Engineer: The target is the actinorhodin polyketide synthase acyl carrier protein from Actinoplanes: MTTFTMEDLGAVLKDAAGAPETGAWNDDVLDLPFYELGYDSLALLEVSARIGRQFKIAIPDDAVVEMKTPRIAVEYINARITGA

The starting binder is a nanobody, numbered sequentially rather than by an antibody scheme: QVQLVESGGGLVQAGGSLRLSCAASGSIFPLDFMGWYRQAPGKQREVVATSYLDEKDHYADSVKGRFTISRDNDKNTVDLQMNNLKPEDTADYYCRASEKISDNQILRYWGQGTQVTVSS

The two are predicted to dock like this:
Amino acid sequence: MTTFTMEDLGAVLKDAAGAPETGAWNDDVLDLPFYELGYDSLALLEVSARIGRQFKIAIPDDAVVEMKTPRIAVEYINARITGA
Amino acid sequence: QVQLVESGGGLVQAGGSLRLSCAASGSIFPLDFMGWYRQAPGKQREVVATSYLDEKDHYADSVKGRFTISRDNDKNTVDLQMNNLKPEDTADYYCRASEKISDNQILRYWGQGTQVTVSS
Repeated sequence: MTTFTMEDLGAVLKDAAGAPETGAWNDDVLDLPFYELGYDSLALLEVSARIGRQFKIAIPDDAVVEMKTPRIAVEYINARITGA
Repeated sequence: QVQLVESGGGLVQAGGSLRLSCAASGSIFPLDFMGWYRQAPGKQREVVATSYLDEKDHYADSVKGRFTISRDNDKNTVDLQMNNLKPEDTADYYCRASEKISDNQILRYWGQGTQVTVSS
């Protein structure tokens, strides 16, 4: 059971940086790089900061660099939530 | 400057096949990403199939087993073989490519699209 979902990520991304440049947000884009979807590192830092505040977890800036795809981001965030 | 030119669209009956092709000009190196997206009338554009250097090809769930992406890095082309076509596959199909210049500079390209109409 996950506590952070692809839908949750999409909502934070849309609010912080806008909808993906490519179009639809769903499980078909799980393994596409964020830069392909139109998000730069500044957007990811902002999104990560928001998620960290909302879920009371630490997401270091160097961990954000490693979140290449939505799948990796969702997995990282869930691991931090459950490993608290 | 990269330019993408699609070809191969058309009208086909359900159950039929089409092969789309996209040629990229203007780059002497293989592009980091080449892939296909589609947009049906009244719907959001959606990913169909992607090819990323040194990674496994990916497919939207609705096309798995029916569509095959193939890439020729020497020619900077990407093809989409579409088999067992369904009316739901009717859309404008767009080639997309990306070129990573640096960690903070990624160039992204769209083709003008090729229309696929699948009649029932």

Where do they meet?

Analyst: On an acidic patch. The target's helices contribute D28, Y35 and E36, and its loops E21, T22, A24, L32 and P33. The binder's framework and all its CDRs take part. Every structure and binding effect here is computed, not measured.

Engineer: The starting design is the current lead. What does R108K, in CDR3, do?

Analyst: Computed binding holds steady, so the lead stays. Arginine hydrogen-bonds to the backbone of target Y35, whereas lysine only grazes that area. That bond appears dispensable.

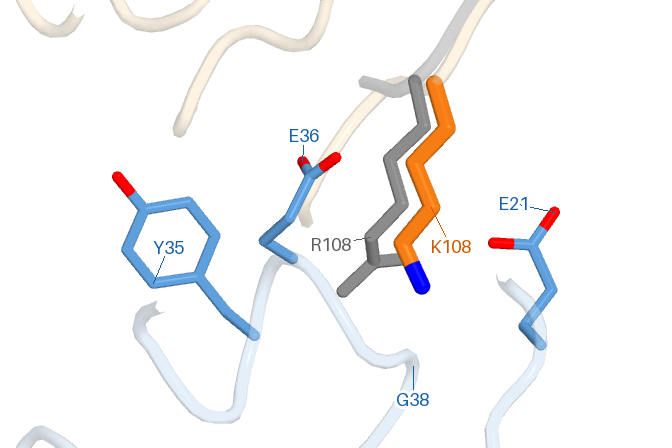
R108K near target E21, Y35, E36 and G38, with the old side chain gray, the new orange and the target blue. These views use one predicted model apiece and draw its polar contacts as dashes; a bond that most other predictions lack is treated as absent in the text.

Engineer: What about Y52G, R96K, S98D and R108T together?

Analyst: Computed binding drops sharply, and no reliable pose emerges. In the lead, binder Y52 rests on target P33, R96 forms salt bridges with target E21 and E36, and S98 hydrogen-bonds to E36. Glycine removes packing and aspartate may repel E36, but no edit can be singled out.

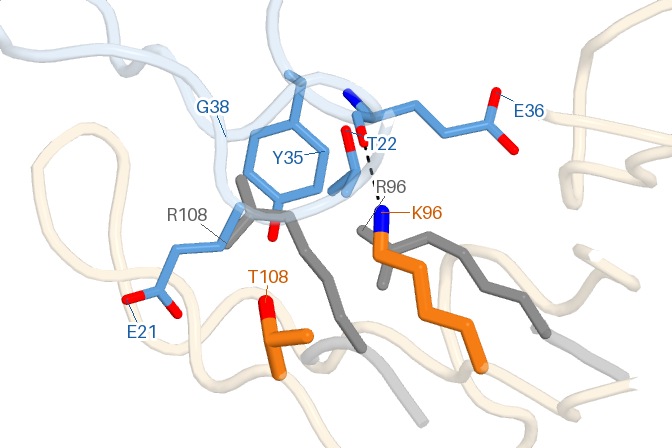
R96K and R108T near target E21, T22, Y35, E36 and G38.

Engineer: And R96T with I106V, both in CDR3?

Analyst: Predicted binding is about the same, and neither edit is kept. Valine packs against target Y35 as isoleucine does. Threonine loses the salt bridges, but binder R108 now pairs with target E36, which may compensate.

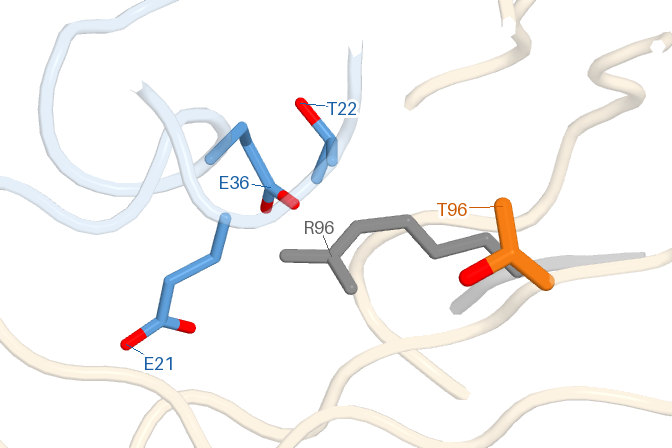
R96T near target E21, T22 and E36.

Engineer: How do F33K, Y52M, R96N and I106M fare?

Analyst: That variant is predicted to bind more weakly. The methionines keep the packing on target P33 and Y35, and lysine adds a salt bridge to target E36. Asparagine, however, scarcely reaches E36, and binder W110 loses its hydrogen bond to target E21, though R108 pairs with both glutamates.

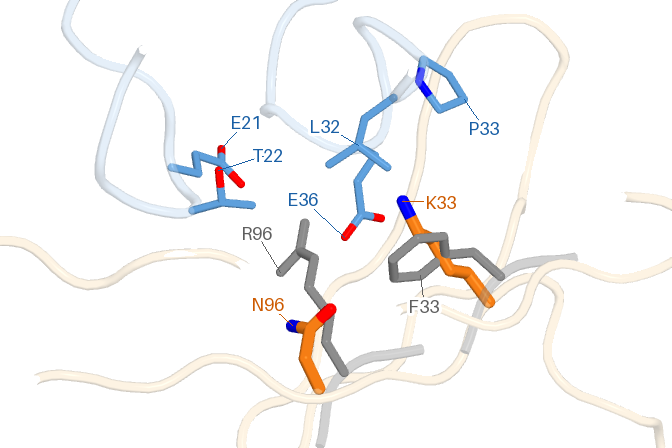
R96N and F33K near target E21, T22, L32, P33 and E36.

Engineer: Suppose we combine R96Y and R108K?

Analyst: Computed binding goes down. Tyrosine hydrogen-bonds to target E36 but cannot form salt bridges. Lysine pairs with target E21, while binder Y37 and W110 lose their bonds to the glutamates. Since R108K alone is neutral, the tyrosine or the combination is probably responsible.

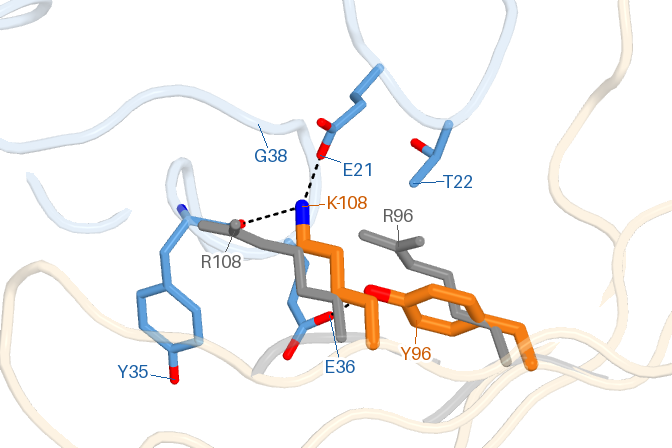
R96Y and R108K near target E21, T22, Y35, E36 and G38.

Engineer: What happens with R108Y alone?

Analyst: It is predicted to bind far more weakly, without a dependable pose. Lysine is tolerated here, so a flexible, positive side chain probably suits the acidic surroundings better than a bulky, neutral ring.

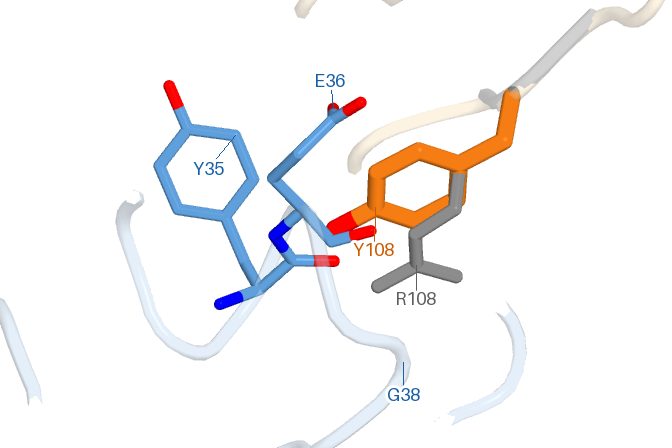
R108Y laid onto the lead's pose, near target Y35, E36 and G38.

Engineer: What about F33S, in CDR1?

Analyst: Computed binding goes up, making this the current lead. Phenylalanine only presses against target E36, while serine hydrogen-bonds to it, and a carboxylate likely prefers that polar partner. Elsewhere, binder N104 gains a hydrogen bond to target S41, and R108 releases the backbone of target Y35.

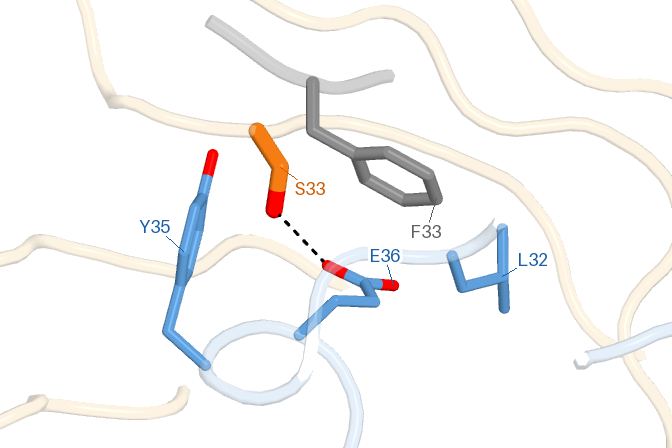
F33S near target L32, Y35 and E36.

Engineer: On that lead, what does S98P do in CDR3?

Analyst: Computed binding falls steeply, and the pose becomes uncertain. Serine here lies against target Y35. Proline restricts the backbone and removes its amide hydrogen, so it may distort the loop.

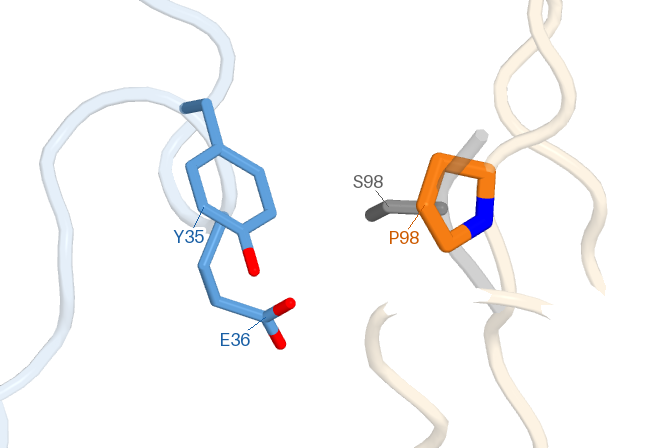
S98P laid onto the lead's pose, near target Y35 and E36.

Engineer: And D32M, R96N, S98K and D103T?

Analyst: Much weaker binding is predicted, with no trustworthy pose. Binder D32 and D103 only brush the target in the lead. Losing R96's salt bridge to target E21 or crowding target Y35 with lysine could matter, but the effects cannot be separated.

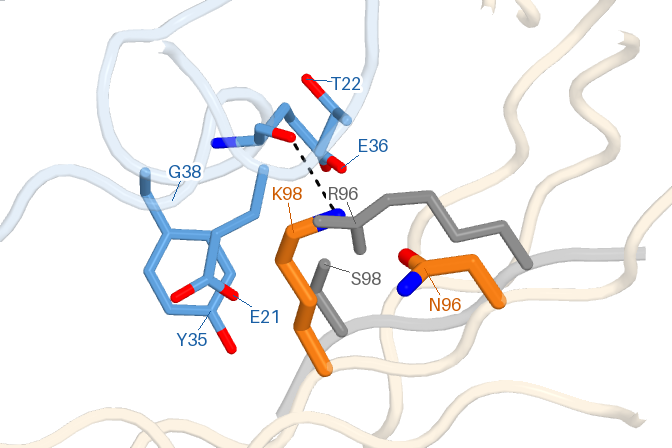
S98K and R96N near target E21, T22, Y35, E36 and G38.

Engineer: How about K100L and N104T, in CDR3?

Analyst: This variant is predicted to bind more tightly and becomes the current lead. Threonine keeps the packing on target L42 but gives up the hydrogen bond to S41, and binder I106 gains contact with target D40. Neither residue at 100 makes steady contact here, so the contacts leave the gain largely unexplained.

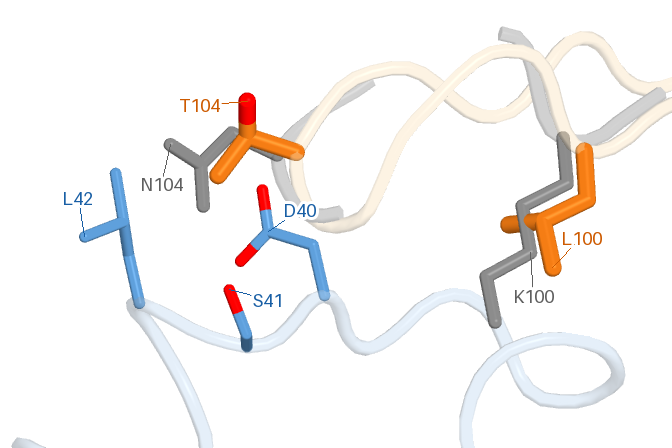
N104T and K100L near target D40, S41 and L42.

Engineer: What if we add Y52F, E55G, S98T and Q105N?

Analyst: Computed binding goes up, and all four carry forward. In CDR2, tyrosine touches only target P33, whereas phenylalanine packs across L32, P33, Y35 and E36, perhaps settling closer without the hydroxyl. Threonine keeps contact with target Y35 and adds a hydrogen bond to E36. Binder positions 55 and 105 make no steady contact, though E55G removes a negative charge. The credit belongs to the set.

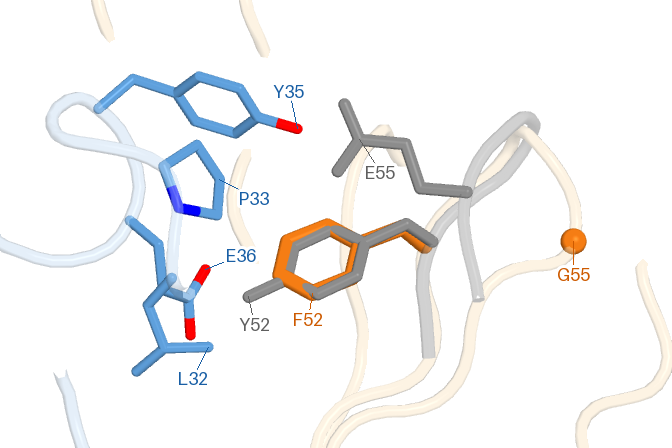
Y52F and E55G near target L32, P33, Y35 and E36.

Engineer: What do T50K and F52Y do in CDR2?

Analyst: Computed binding goes down a long way. Lysine makes a salt bridge with target E36, which threonine hardly reaches, but the ring at 52 retreats to target P33 alone, and binder R108 loses contact with target E21 and G38. An extra salt bridge is no guarantee of a gain.

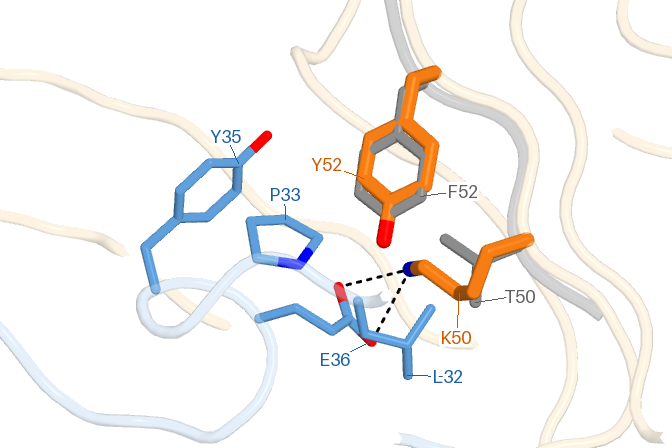
F52Y and T50K near target L32, P33, Y35 and E36.

Engineer: And L100I?

Analyst: Computed binding barely moves, so leucine stays. In the current lead it packs against target Y35, and the similarly hydrophobic isoleucine does too.

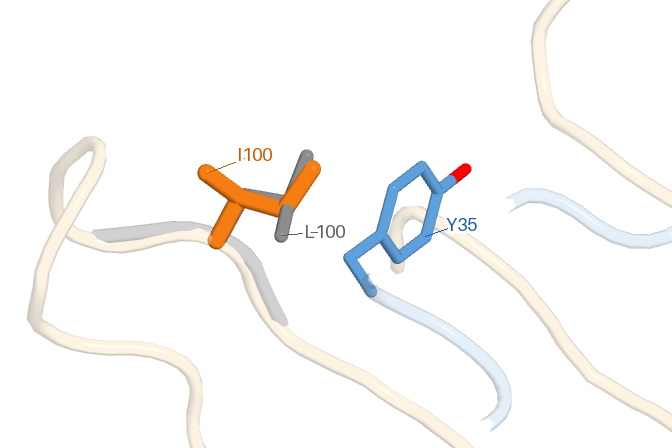
L100I near target Y35.

Engineer: What about its neighbor, with I101L?

Analyst: Predicted binding is essentially unchanged, and isoleucine remains. Neither side chain steadily touches the target, which probably explains the indifference.

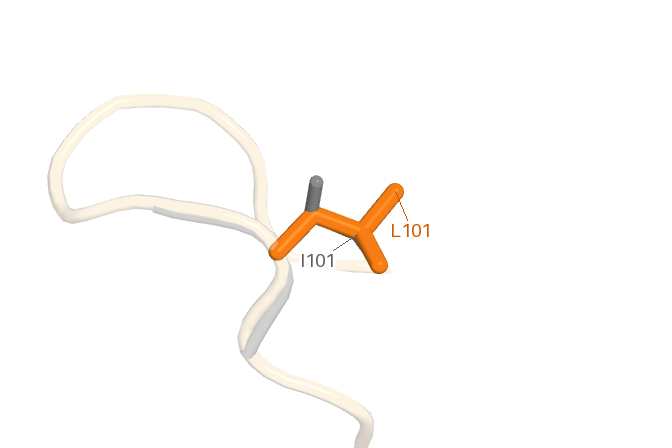
I101L, with no target residue close enough to draw.

Engineer: How do H58S, R96H, L100M and R108L fare?

Analyst: The variant is predicted to bind far more weakly, and its placement is unreliable. In the lead, binder H58 hydrogen-bonds to the backbone of target D28 and rests on L32. That histidine goes, along with both arginines facing the glutamates. Lost charge is a plausible cause, though not an isolated one.

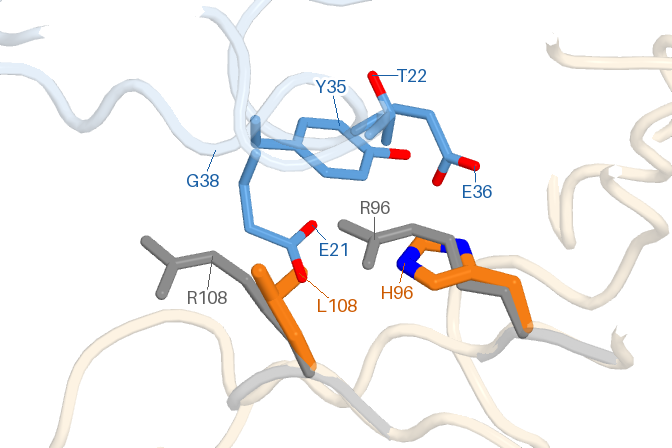
R96H and R108L laid onto the lead's pose, near target E21, T22, Y35, E36 and G38.

Engineer: What does R96D do by itself?

Analyst: Computed binding plunges. Salt bridges to target E21 and E36 give way to a negative charge beside E36, which likely repels it. Binder R108 shifts to pair with E21, but W110 loses its hydrogen bond there.

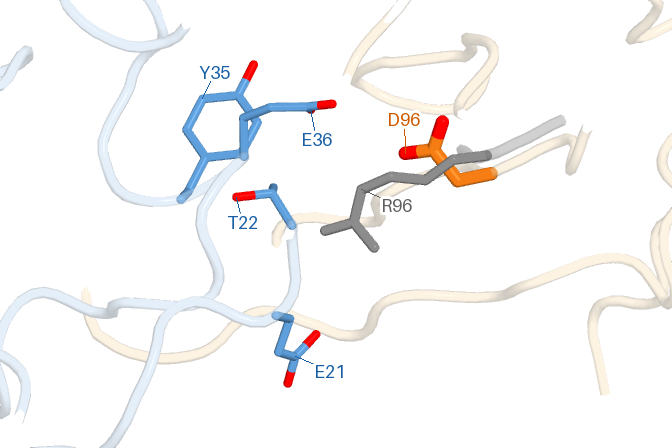
R96D near target E21, T22, Y35 and E36.

Engineer: And R96K with L100V?

Analyst: Computed binding stays level, as does the choice of lead. Lysine keeps the salt bridge to target E36, binder R108 takes over the one to E21, and valine still packs on target Y35. Preserving charge and hydrophobicity seems sufficient here.

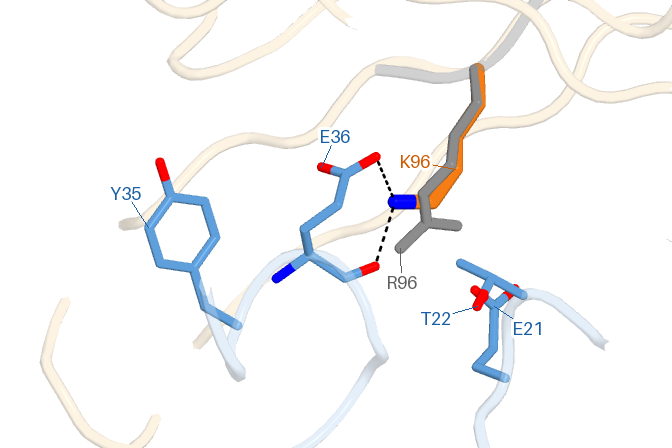
R96K near target E21, T22, Y35 and E36.

Engineer: What about R96T with I106L?

Analyst: It is predicted to bind more weakly. Leucine extends the packing on target Y35 and D40 to G38, but threonine makes no steady contact. Binder R108 pairs with target E36, while W110 loses hold of E21. R96T with I106V is neutral on the starting design, so its cost may depend on context.

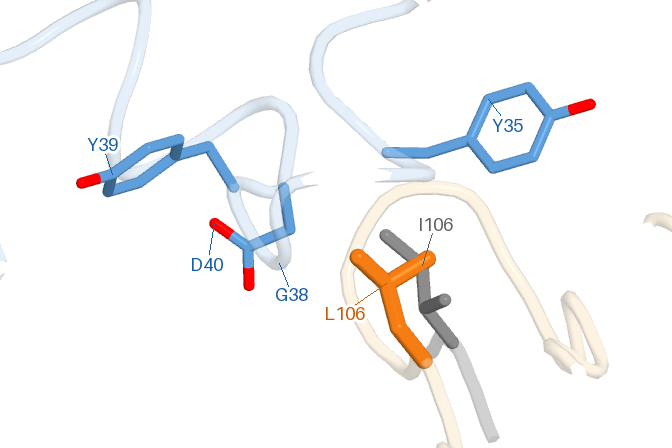
I106L near target Y35, G38, Y39 and D40.

Engineer: Which design is best overall?

Analyst: The one carrying F33S, Y52F, E55G, S98T, K100L, N104T and Q105N. It is predicted to bind far more tightly than the start, with a confidently modelled interface: QVQLVESGGGLVQAGGSLRLSCAASGSIFPLDSMGWYRQAPGKQREVVATSFLDGKDHYADSVKGRFTISRDNDKNTVDLQMNNLKPEDTADYYCRATELISDTNILRYWGQGTQVTVSS

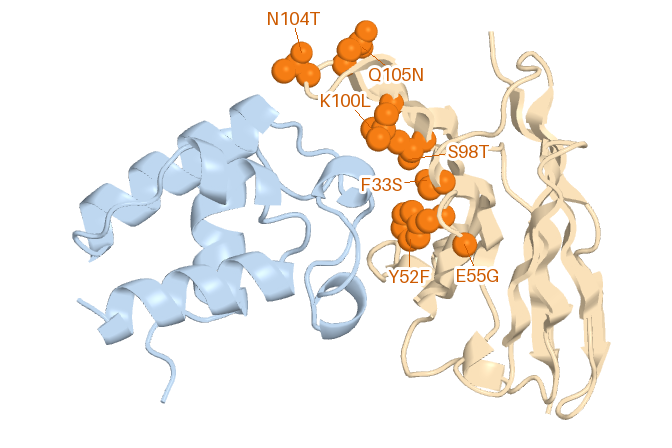
The final complex, target pale blue and binder pale orange, with changed side chains as orange spheres.

Engineer: So what does this target want?

Analyst: The predictions favor positive side chains at binder 96 and 108, facing target E21 and E36, and small hydroxyl donors at 33 and 98 for E36. They favor phenylalanine at 52, over target L32, P33 and Y35, and aliphatic side chains at 100 and 106 against Y35. The unedited framework residues Y37, R45 and W110 hold the target's E21 to A24 loop. Avoid aspartate at 96, proline at 98, tyrosine at 108, and T50K combined with F52Y.